# Swaps in a nanobody against a DUF3562 domain-containing protein

The site on this DUF3562 domain-containing protein posed a mixed chemical problem. Its largely helical surface ran from a cluster of acidic side chains, with an arginine among them, past a tryptophan and an asparagine to a stretch of small residues and a methionine-bearing loop. A binder covering it would meet charged, polar and greasy groups in close succession.

Target sequence: MSSHPPVDRQPAPQARAPRSADEIEKDFLDLMMSGIPADIAHDKFERLWDETNALAASTMMTSQALPYIALLKRMHTAFDERYPRRAG

Starting nanobody (VHH) sequence: EVQLLESGGGEVQPGGSLRLSCAASGFEFSSNTLSWYRQAPGKQREWVSTITKRGDTLYAESVKGRFTISRDNAKNTLYLQMSSLRAEDTAVYYCAKFTLDITYGDFDFVPLYWGQGTLVTVKP

The predicted pose of the binder on its target:
């Protein structure tokens, strides 16, 4: 029989604690300055968009939603200008 | 016009399960983030869960591990599988679609499209 050392309390499966709008915007600005191919940029943008949208929804009934809503508007405008989709 | 119709509510014993559905029409379902909210008697409406268009999910701490949100884009339907139900889960449950028309400073009247709700009652 093997013995195991005592297990330290590990962080919960929520290692992906909600990010602030400022933290997400930092990644967005890095994306905008990256110079990577457009298809990769669209994929990265969609991930930032989905994350920010979910956080806006989760905080919608409080003033905590305002930074996420403002970020959604800024990211949409800036990204669409640089990487236009021309979709209806 | 945007329409959201919740169903599947009912009365259930503690520890029981229910599956809620939200039939959606009038918008491009597959391109939208969708959410469940609930409102218990005498309380403010609170967020329960969200699913993004890519399928990523987020849950309120009070329901994490007990509720599962999912979507079927072919049927334009959002689901909430509820298990291990407790008395505090008693509420009217609403399906919601987030919109980009939200203006700064008007968060008490956030322009989400809501369904009419479906009542879930967990007996004491």
């Amino acid at each position: 029989m093997s013995s195991h050392p005592p297990v330290d309390r590990q962080p919960a499966p929520q290692a992906r604690a909600p990010r602030s709008a400022d933290e997400i915007e930092k990644d967005f600005l890095d994306l905008m300055m990256s110079g990577i191919p457009a298809d990769i940029a669209h994929d990265k943008f969609e991930r930032l968009w989905d994350e920010t949208n979910a956080l806006a929804a989760s905080t919608m009934m409080t003033s905590q939603a305002l930074p996420y809503i403002a970020l959604l508007k800024r990211m949409h405008t800036a990204f669409d200008e640089r990487y236009p989709r021309r979709a209806g | 016009e945007v329409q959201l119709l919740e169903s599947g509510g009912g009365e259930v014993q503690p520890g029981g399960s229910l599956r809620l559905s939200c039939a959606a029409s009038g918008f491009e379902f597959s391109s939208n983030t969708l959410s469940w909210y609930r409102q218990a008697p005498g309380k403010q409406r609170e967020w329960v869960s969200t699913i993004t268009k890519r399928g990523d999910t987020l849950y309120a701490e009070s329901v994490k591990g007990r509720f599962t949100i999912s979507r079927d884009n072919a049927k334009n339907t959002l689901y909430l599988q509820m298990s291990s139900l407790r008395a505090e889960d008693t509420a009217v449950y609403y399906c919601a679609k987030f919109t980009l028309d939200i203006t700064y400073g008007d968060f008490d009247f956030v322009p989400l499209y809501w369904g009419q709700g479906t009542l879930v009652t967990v007996k004491p």

Residues are numbered sequentially along each chain, not by an antibody scheme. Every structure and binding outcome described here was computed, not measured.

In the starting model, the binder's CDR2 faced the acidic end. Its Lys53 formed a salt bridge with target Glu46, and its Arg54 paired with target Asp43 and Asp50 while lying near the like charge of target Arg47. In CDR3, Phe98 rested against target Asn53, Ala56 and Met60, and Leu100 against target Trp49. From the framework, Tyr37 hydrogen-bonded to the backbone of target Ala57, while Trp47 and Trp114 met target Ser58 and Met61, respectively.

## Phe98Val

Phe98Val, in CDR3, made a poorer predicted binder than the starting design. The phenyl ring had lain across target Asn53, Ala56 and Met60, whereas the valine design could not be placed reliably. Valine is shorter and branches near the backbone, so it may have fitted this spot badly. The swap was dropped.

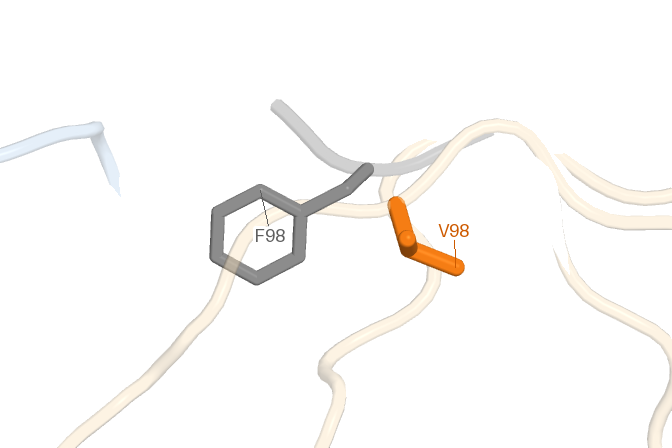
Phe98Val, with the old binder laid onto the new pose, the old side chain gray and the new one orange; target residues, blue in close-ups, are too distant to be drawn here. Each close-up shows one of several predicted models, with close polar atoms joined by dashes; the text follows the consensus of the predictions, so the two can differ.

## Lys53Asp/Phe107Met

Lys53Asp/Phe107Met was predicted to be harmful and was not kept. In CDR2, Lys53 had paired with target Glu46 and leaned on target Asp50, while Phe107 in CDR3 had no consistent partner. The new design had no dependable binding geometry. Repulsion between the added carboxylate and the target's acids was a plausible cause, but neither swap was tested alone.

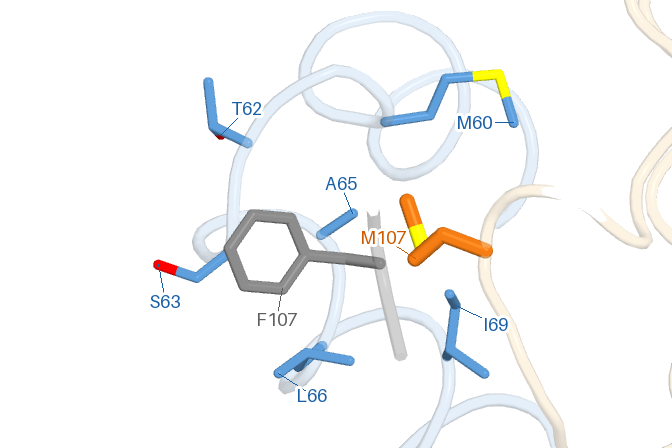
Phe107Met with target Met60, Thr62, Ser63, Ala65, Leu66 and Ile69.

## Leu100Val

The CDR3 swap Leu100Val was predicted to be harmless, leaving the design about level with the start. Leucine had touched target Trp49. The position of the shorter valine was uncertain, so the contacts could not explain the tolerance. Leu100 stayed.

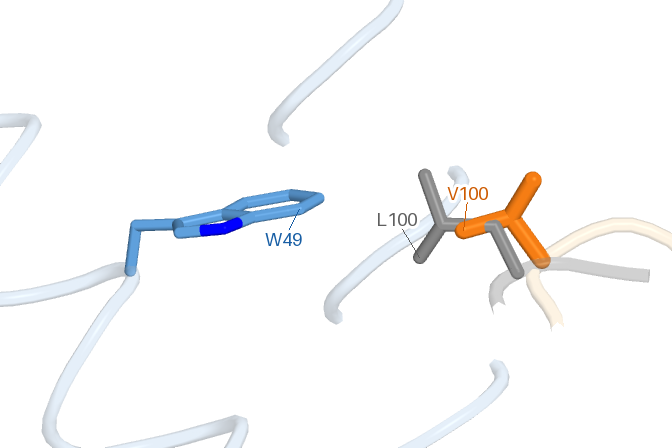
Leu100Val beside target Trp49.

## Thr50Asp

With Thr50Asp in CDR2, the design was a poorer predicted binder than the start. Threonine had sat against target Ala54, and no trustworthy pose emerged with aspartate. An alanine methyl group offers nothing to compensate a charge removed from water, which may explain the loss. Thr50 was retained.

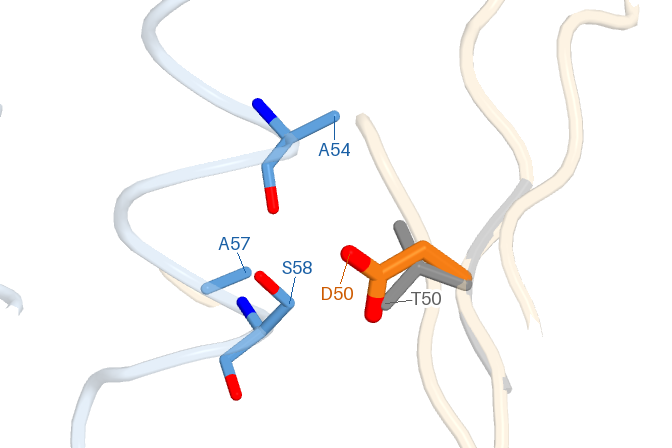
Thr50Asp near target Ala54, Ala57 and Ser58, with the old binder overlaid on the new pose.

## Phe98Asn

Phe98Asn gave neither a better nor a poorer predicted binder and was not adopted. A small amide replaced the CDR3 ring that had covered target Asn53, Ala56 and Met60, and its own contacts remained unresolved. Because asparagine was tolerated where valine was not, loss of size or hydrophobicity alone could not account for this position's behavior.

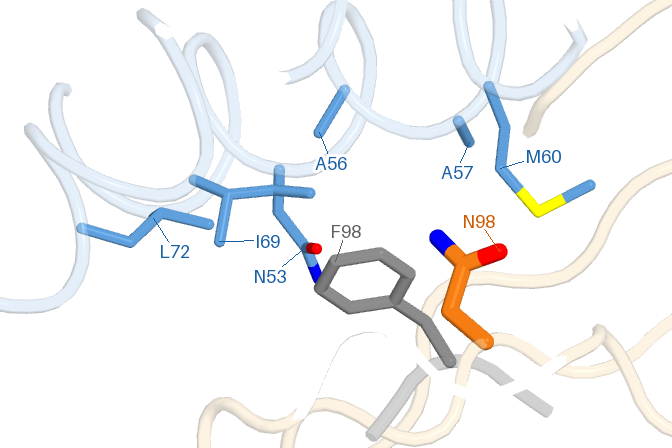
Phe98Asn among target Asn53, Ala56, Ala57, Met60, Ile69 and Leu72.

## Lys53Arg

Lys53Arg produced a better predicted binder and became the best design so far. The CDR2 lysine had formed its salt bridge with target Glu46. Arginine lay against both target Glu46 and Asp50 and bridged to Asp50, while the neighboring binder Arg54 gained a salt bridge to Glu46.

The charge was unchanged, so the benefit probably came from geometry. Arginine's longer reach and broad guanidinium group suit a patch where carboxylates lie on successive turns of a helix.

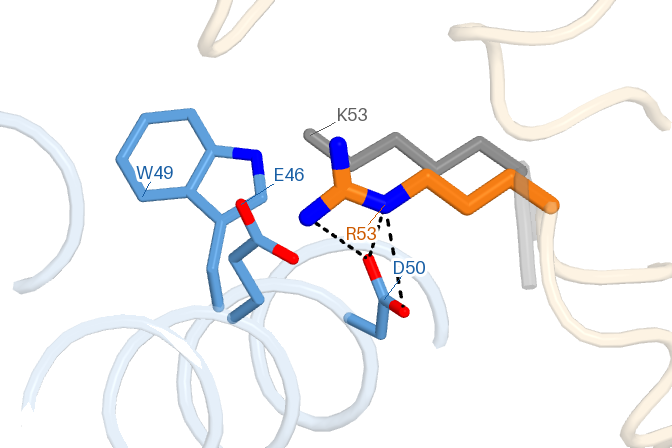
Lys53Arg with target Glu46, Trp49 and Asp50.

## Leu58Ile/Leu112Val

Added to the Lys53Arg design, Leu58Ile/Leu112Val was predicted to make little difference. In CDR2, isoleucine preserved leucine's contact with target Ala54, while in CDR3 valine only grazed target Met60, against which leucine had rested. Binder Arg53 gained a salt bridge to target Glu46, and binder Ile102 also reached that residue. Gains and losses may have cancelled, and neither swap was carried forward.

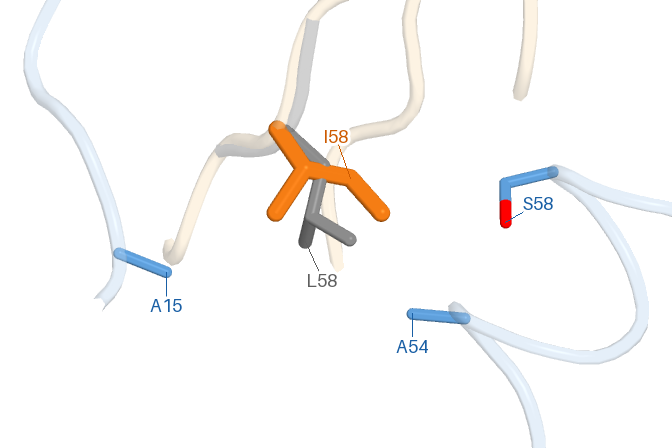
Leu58Ile near target Ala15, Ala54 and Ser58, with the old binder superimposed on the new pose.

## Arg54Tyr

Arg54Tyr was predicted to be harmful relative to the best design so far. This CDR2 arginine had formed salt bridges with target Asp43, Glu46 and Asp50, and the tyrosine design found no settled pose. A neutral ring would remove any repulsion from target Arg47, but the attraction to the surrounding acids apparently mattered more. Arg54 stayed.

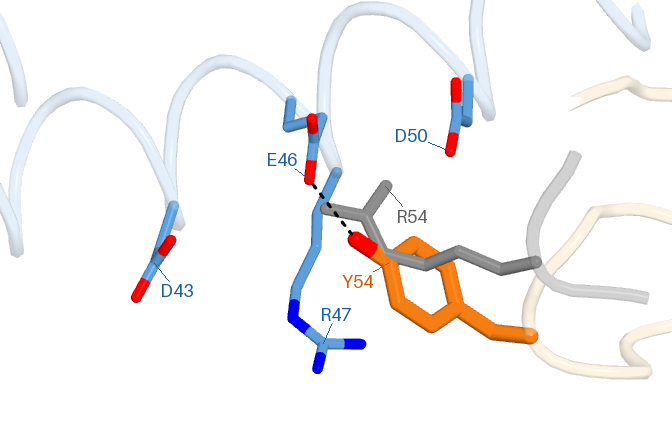
Arg54Tyr with target Asp43, Glu46, Arg47 and Asp50.

## Ile102Phe

Ile102Phe, in CDR3, was predicted to be harmless but brought no gain. Isoleucine had nestled against target Phe45 and Trp49. With phenylalanine the pose shifted, and the ring met target Lys73 instead. The larger side chain seemed to trade one contact surface for a comparable one, and it was not kept.

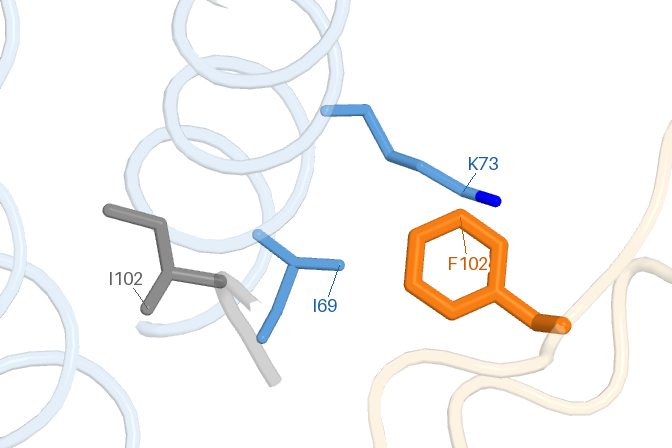
Ile102Phe near target Ile69 and Lys73, with the old binder laid onto the new pose.

## Thr52Asn

Thr52Asn turned the Lys53Arg design into a poorer predicted binder and was set aside. The CDR2 threonine had rested on target Asp50. The asparagine design could not be positioned with confidence, leaving no new contacts to explain the decline.

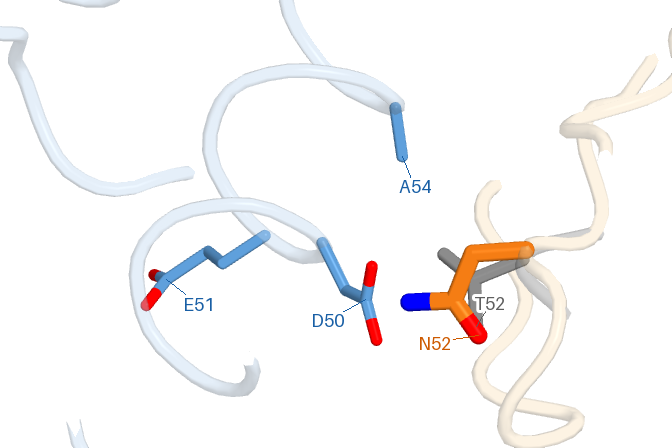
Thr52Asn near target Asp50, Glu51 and Ala54, with the old binder overlaid on the new pose.

## Thr33Trp/Phe107Leu

Thr33Trp/Phe107Leu yielded a far poorer predicted binder than the best design so far. Thr33 in CDR1 had just brushed target Asn53 and Ala54, and Phe107 in CDR3 had, in this background, lain against target Leu72 and Lys73. No reliable pose remained after the swaps. Tryptophan may have crowded the helix, and leucine may have covered less surface than the ring, but their effects could not be separated. Both were discarded.

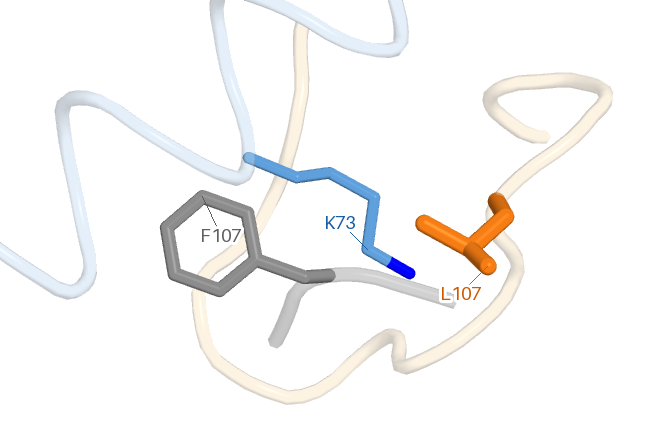
Phe107Leu near target Lys73, with the old binder superimposed on the new pose.

## Gly55Tyr/Pro111Gly

Gly55Tyr/Pro111Gly yielded a far better predicted binder, and both swaps joined Lys53Arg in the best design so far. Position 55 in CDR2 had no lasting contact with the target as either glycine or tyrosine. In CDR3, Pro111 had also lacked a partner, and its replacement only skimmed target Met60.

The clearer gains lay elsewhere. Binder Thr33 acquired a hydrogen bond to target Asn53, binder Arg53 added a salt bridge to target Glu46, and binder Ile102 settled against that same glutamate. Removing a glycine restricts the backbone, whereas replacing proline with glycine frees it, so the loops may have seated their other residues better. That explanation was an inference, and neither swap could be credited alone.

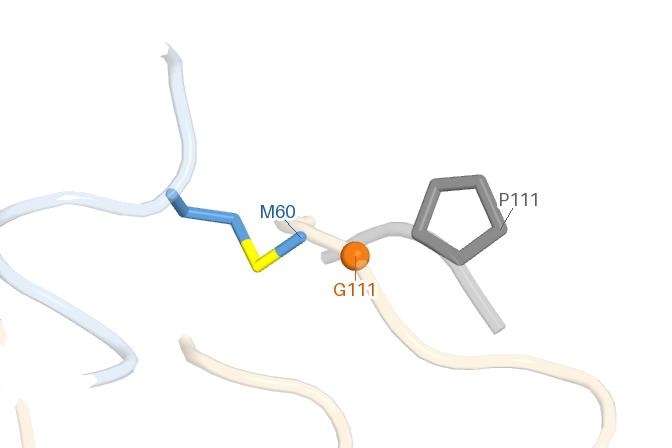
Pro111Gly beside target Met60.

## Leu100Val with Arg53, Tyr55 and Gly111 present

On the new background, Leu100Val was predicted to be harmful. The backbone of binder Leu100 had hydrogen-bonded to target Asn53, whereas valine met target Leu72 in a shifted pose. Binder Thr33 lost its bond to target Asn53, and binder Ile102 left target Glu46 and gained contact with His76.

The same swap had been neutral in the starting design, which lacked these bonds to target Asn53, so it perhaps now had more to disturb. Leucine was retained.

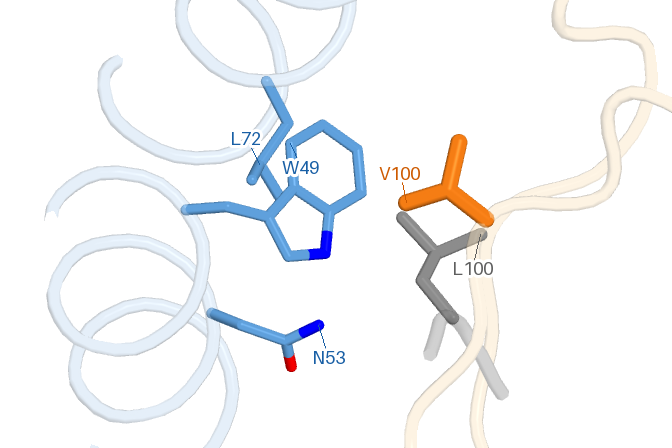
Leu100Val with target Trp49, Asn53 and Leu72.

## Arg53Lys/Arg54Tyr

The CDR2 pair Arg53Lys/Arg54Tyr was predicted to be severely harmful. Lysine kept the salt bridge to target Glu46 but not the one to Asp50. Tyrosine lay against target Arg47 and Asp50 and could not replace arginine's ionic links to Asp43, Glu46 and Asp50.

Binder Thr52 gained a hydrogen bond to target Asp50, but binder Leu100 lost its backbone bond to target Asn53, and binder Ile102 exchanged target Glu46 for His76. The result agreed with the earlier single swaps, which favored arginine at each position, although each swap's share here was unknown. Both arginines stayed.

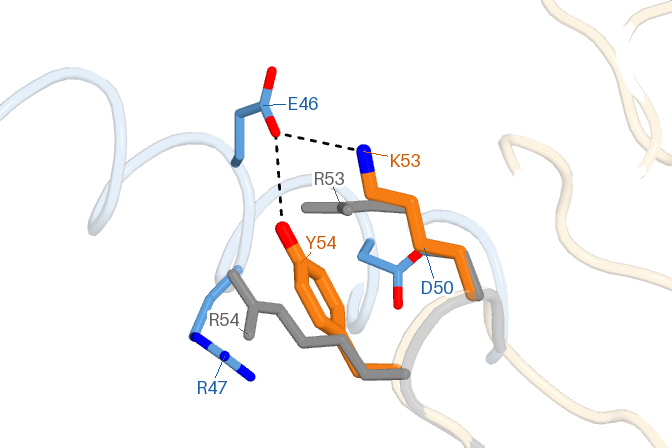
Arg53Lys/Arg54Tyr near target Glu46, Arg47 and Asp50, with the old binder laid onto the new pose.

## Phe107Glu

Phe107Glu made a poorer predicted binder than the best design so far and was dropped. The CDR3 ring had covered target Leu72 and Lys73, but glutamate found no stable partner, even in that lysine. The hydrogen bonds from binder Thr33 and Leu100 to target Asn53 also disappeared. This patch seemed to reward nonpolar contact, which a lysine's long hydrocarbon stem can offer, more than an opposite charge.

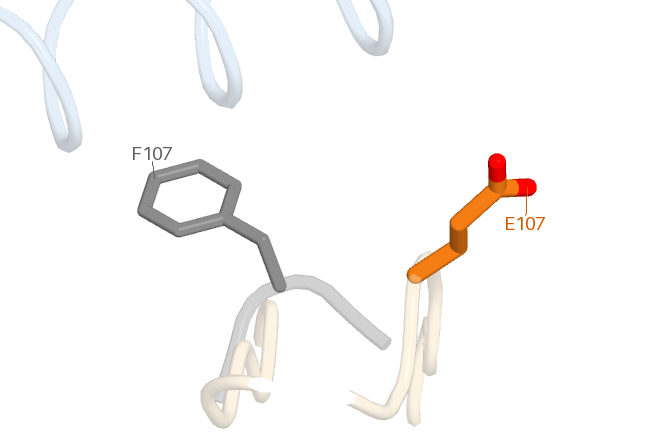
Phe107Glu, with the old binder overlaid on the new pose and no target residue near enough to be drawn.

## Tyr104Phe

Tyr104Phe, which removed a hydroxyl from CDR3, was predicted to be harmful. Neither ring held a persistent contact with the target, so direct contacts did not explain the result. The pose nevertheless moved: binder Thr33 and Leu100 lost their bonds to target Asn53, and binder Ile102 left target Glu46. The hydroxyl may have helped to organize the loop, and tyrosine was kept.

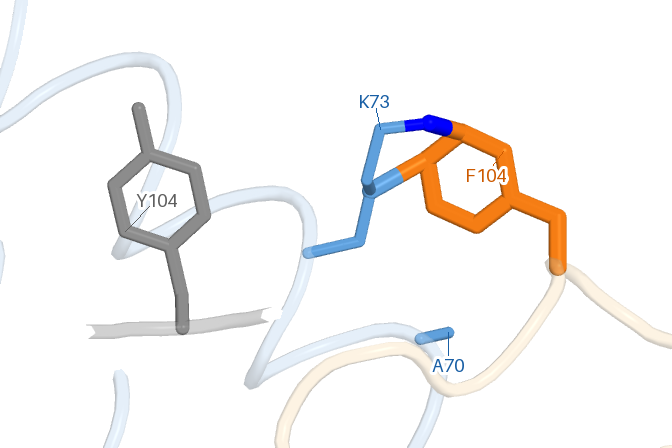
Tyr104Phe near target Ala70 and Lys73, with the old binder superimposed on the new pose.

## Thr52Asn with Arg53, Tyr55 and Gly111 present

In this setting, Thr52Asn was predicted to be helpful and entered the best design so far. Threonine had simply rested on target Asp50. Asparagine kept that contact, hydrogen-bonded to the backbone of the same residue and also reached target Ala54.

Its amide extends farther than threonine's hydroxyl, which probably allowed the new bond. Since the swap had been unfavorable before Gly55Tyr/Pro111Gly, that pair may have positioned CDR2 to use the extra reach.

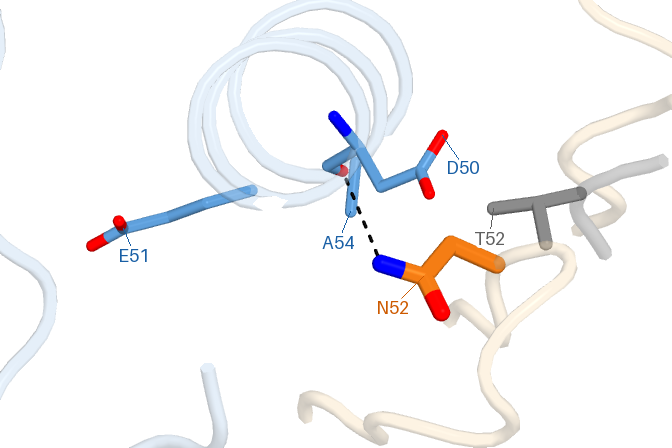
Thr52Asn with target Asp50, Glu51 and Ala54.

## Ser35Trp/Tyr59Gln

With Ser35Trp/Tyr59Gln, the design became a far poorer predicted binder. Ser35 in CDR1 had made only glancing contact with target Ala57, and Tyr59 in CDR2 had no regular partner. The altered binder could not be placed convincingly. Tryptophan may have been too bulky so close to the helix, although a contribution from the glutamine could not be excluded. Neither swap was kept.

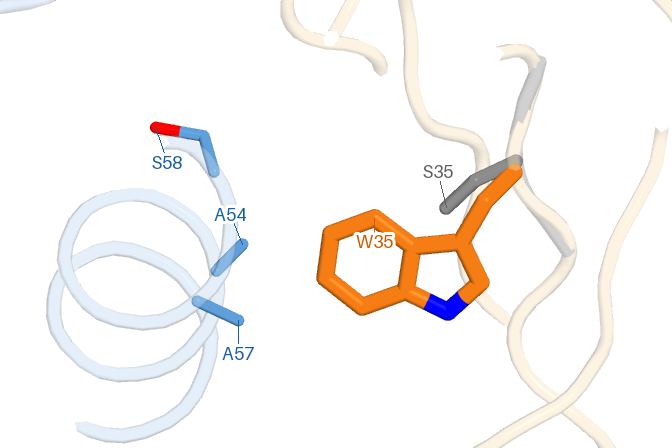
Ser35Trp near target Ala54, Ala57 and Ser58, with the old binder laid onto the new pose.

## Thr52Asn/Lys53Arg/Gly55Tyr/Pro111Gly and what the target wants

The best design overall carried Thr52Asn/Lys53Arg/Gly55Tyr/Pro111Gly. It was a far better predicted binder than the start, and its interface was modelled with confidence.

Final sequence: EVQLLESGGGEVQPGGSLRLSCAASGFEFSSNTLSWYRQAPGKQREWVSTINRRYDTLYAESVKGRFTISRDNAKNTLYLQMSSLRAEDTAVYYCAKFTLDITYGDFDFVGLYWGQGTLVTVKP

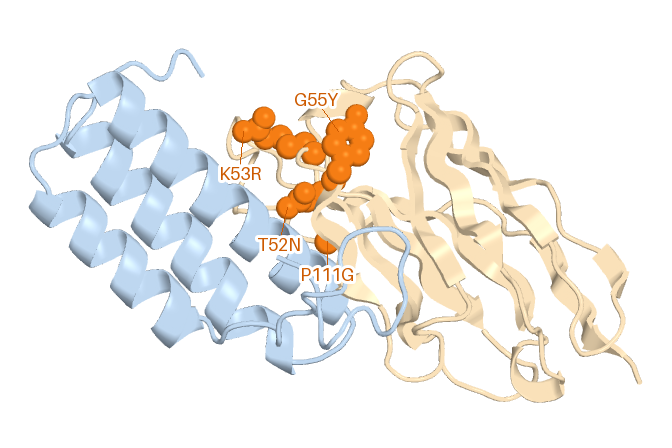
The whole final complex, with the target pale blue, the binder pale orange and the side chains that differ from the start shown as orange spheres.

At the acidic end, the predictions favored arginine at binder positions 53 and 54, together engaging target Asp43, Glu46 and Asp50. Along the middle of the helix, they favored compact, neutral side chains and hydrogen bonds. Binder Thr50 sat on target Ala54, and binder Asn52 bonded to the backbone of target Asp50, a benefit seen only with Tyr55 and Gly111 present. Binder Thr33 and the backbone of Leu100 held target Asn53, and every design that lost either bond was a poorer predicted binder.

The remaining interface was mostly aromatic and aliphatic. Binder Phe107 covered target Trp49, Leu72, Lys73 and His76, and in the final model binder Tyr104 also reached target Trp49 and His76. Binder Phe98, Val110 and Leu112 gathered around target Met60, while framework Tyr37 and Trp114 met target Met61, though those framework contacts were never varied. Binder positions 58, 102 and 112 tolerated the hydrophobic alternatives tried.

The predictions argued against acids at binder positions 50 and 107, tyrosine at 54, valine at 98, phenylalanine at 104 and, once the bonds to target Asn53 had formed, valine at 100. Aspartate at binder position 53 and tryptophan at 33 or 35 also looked unfavorable, but only on the evidence of paired swaps.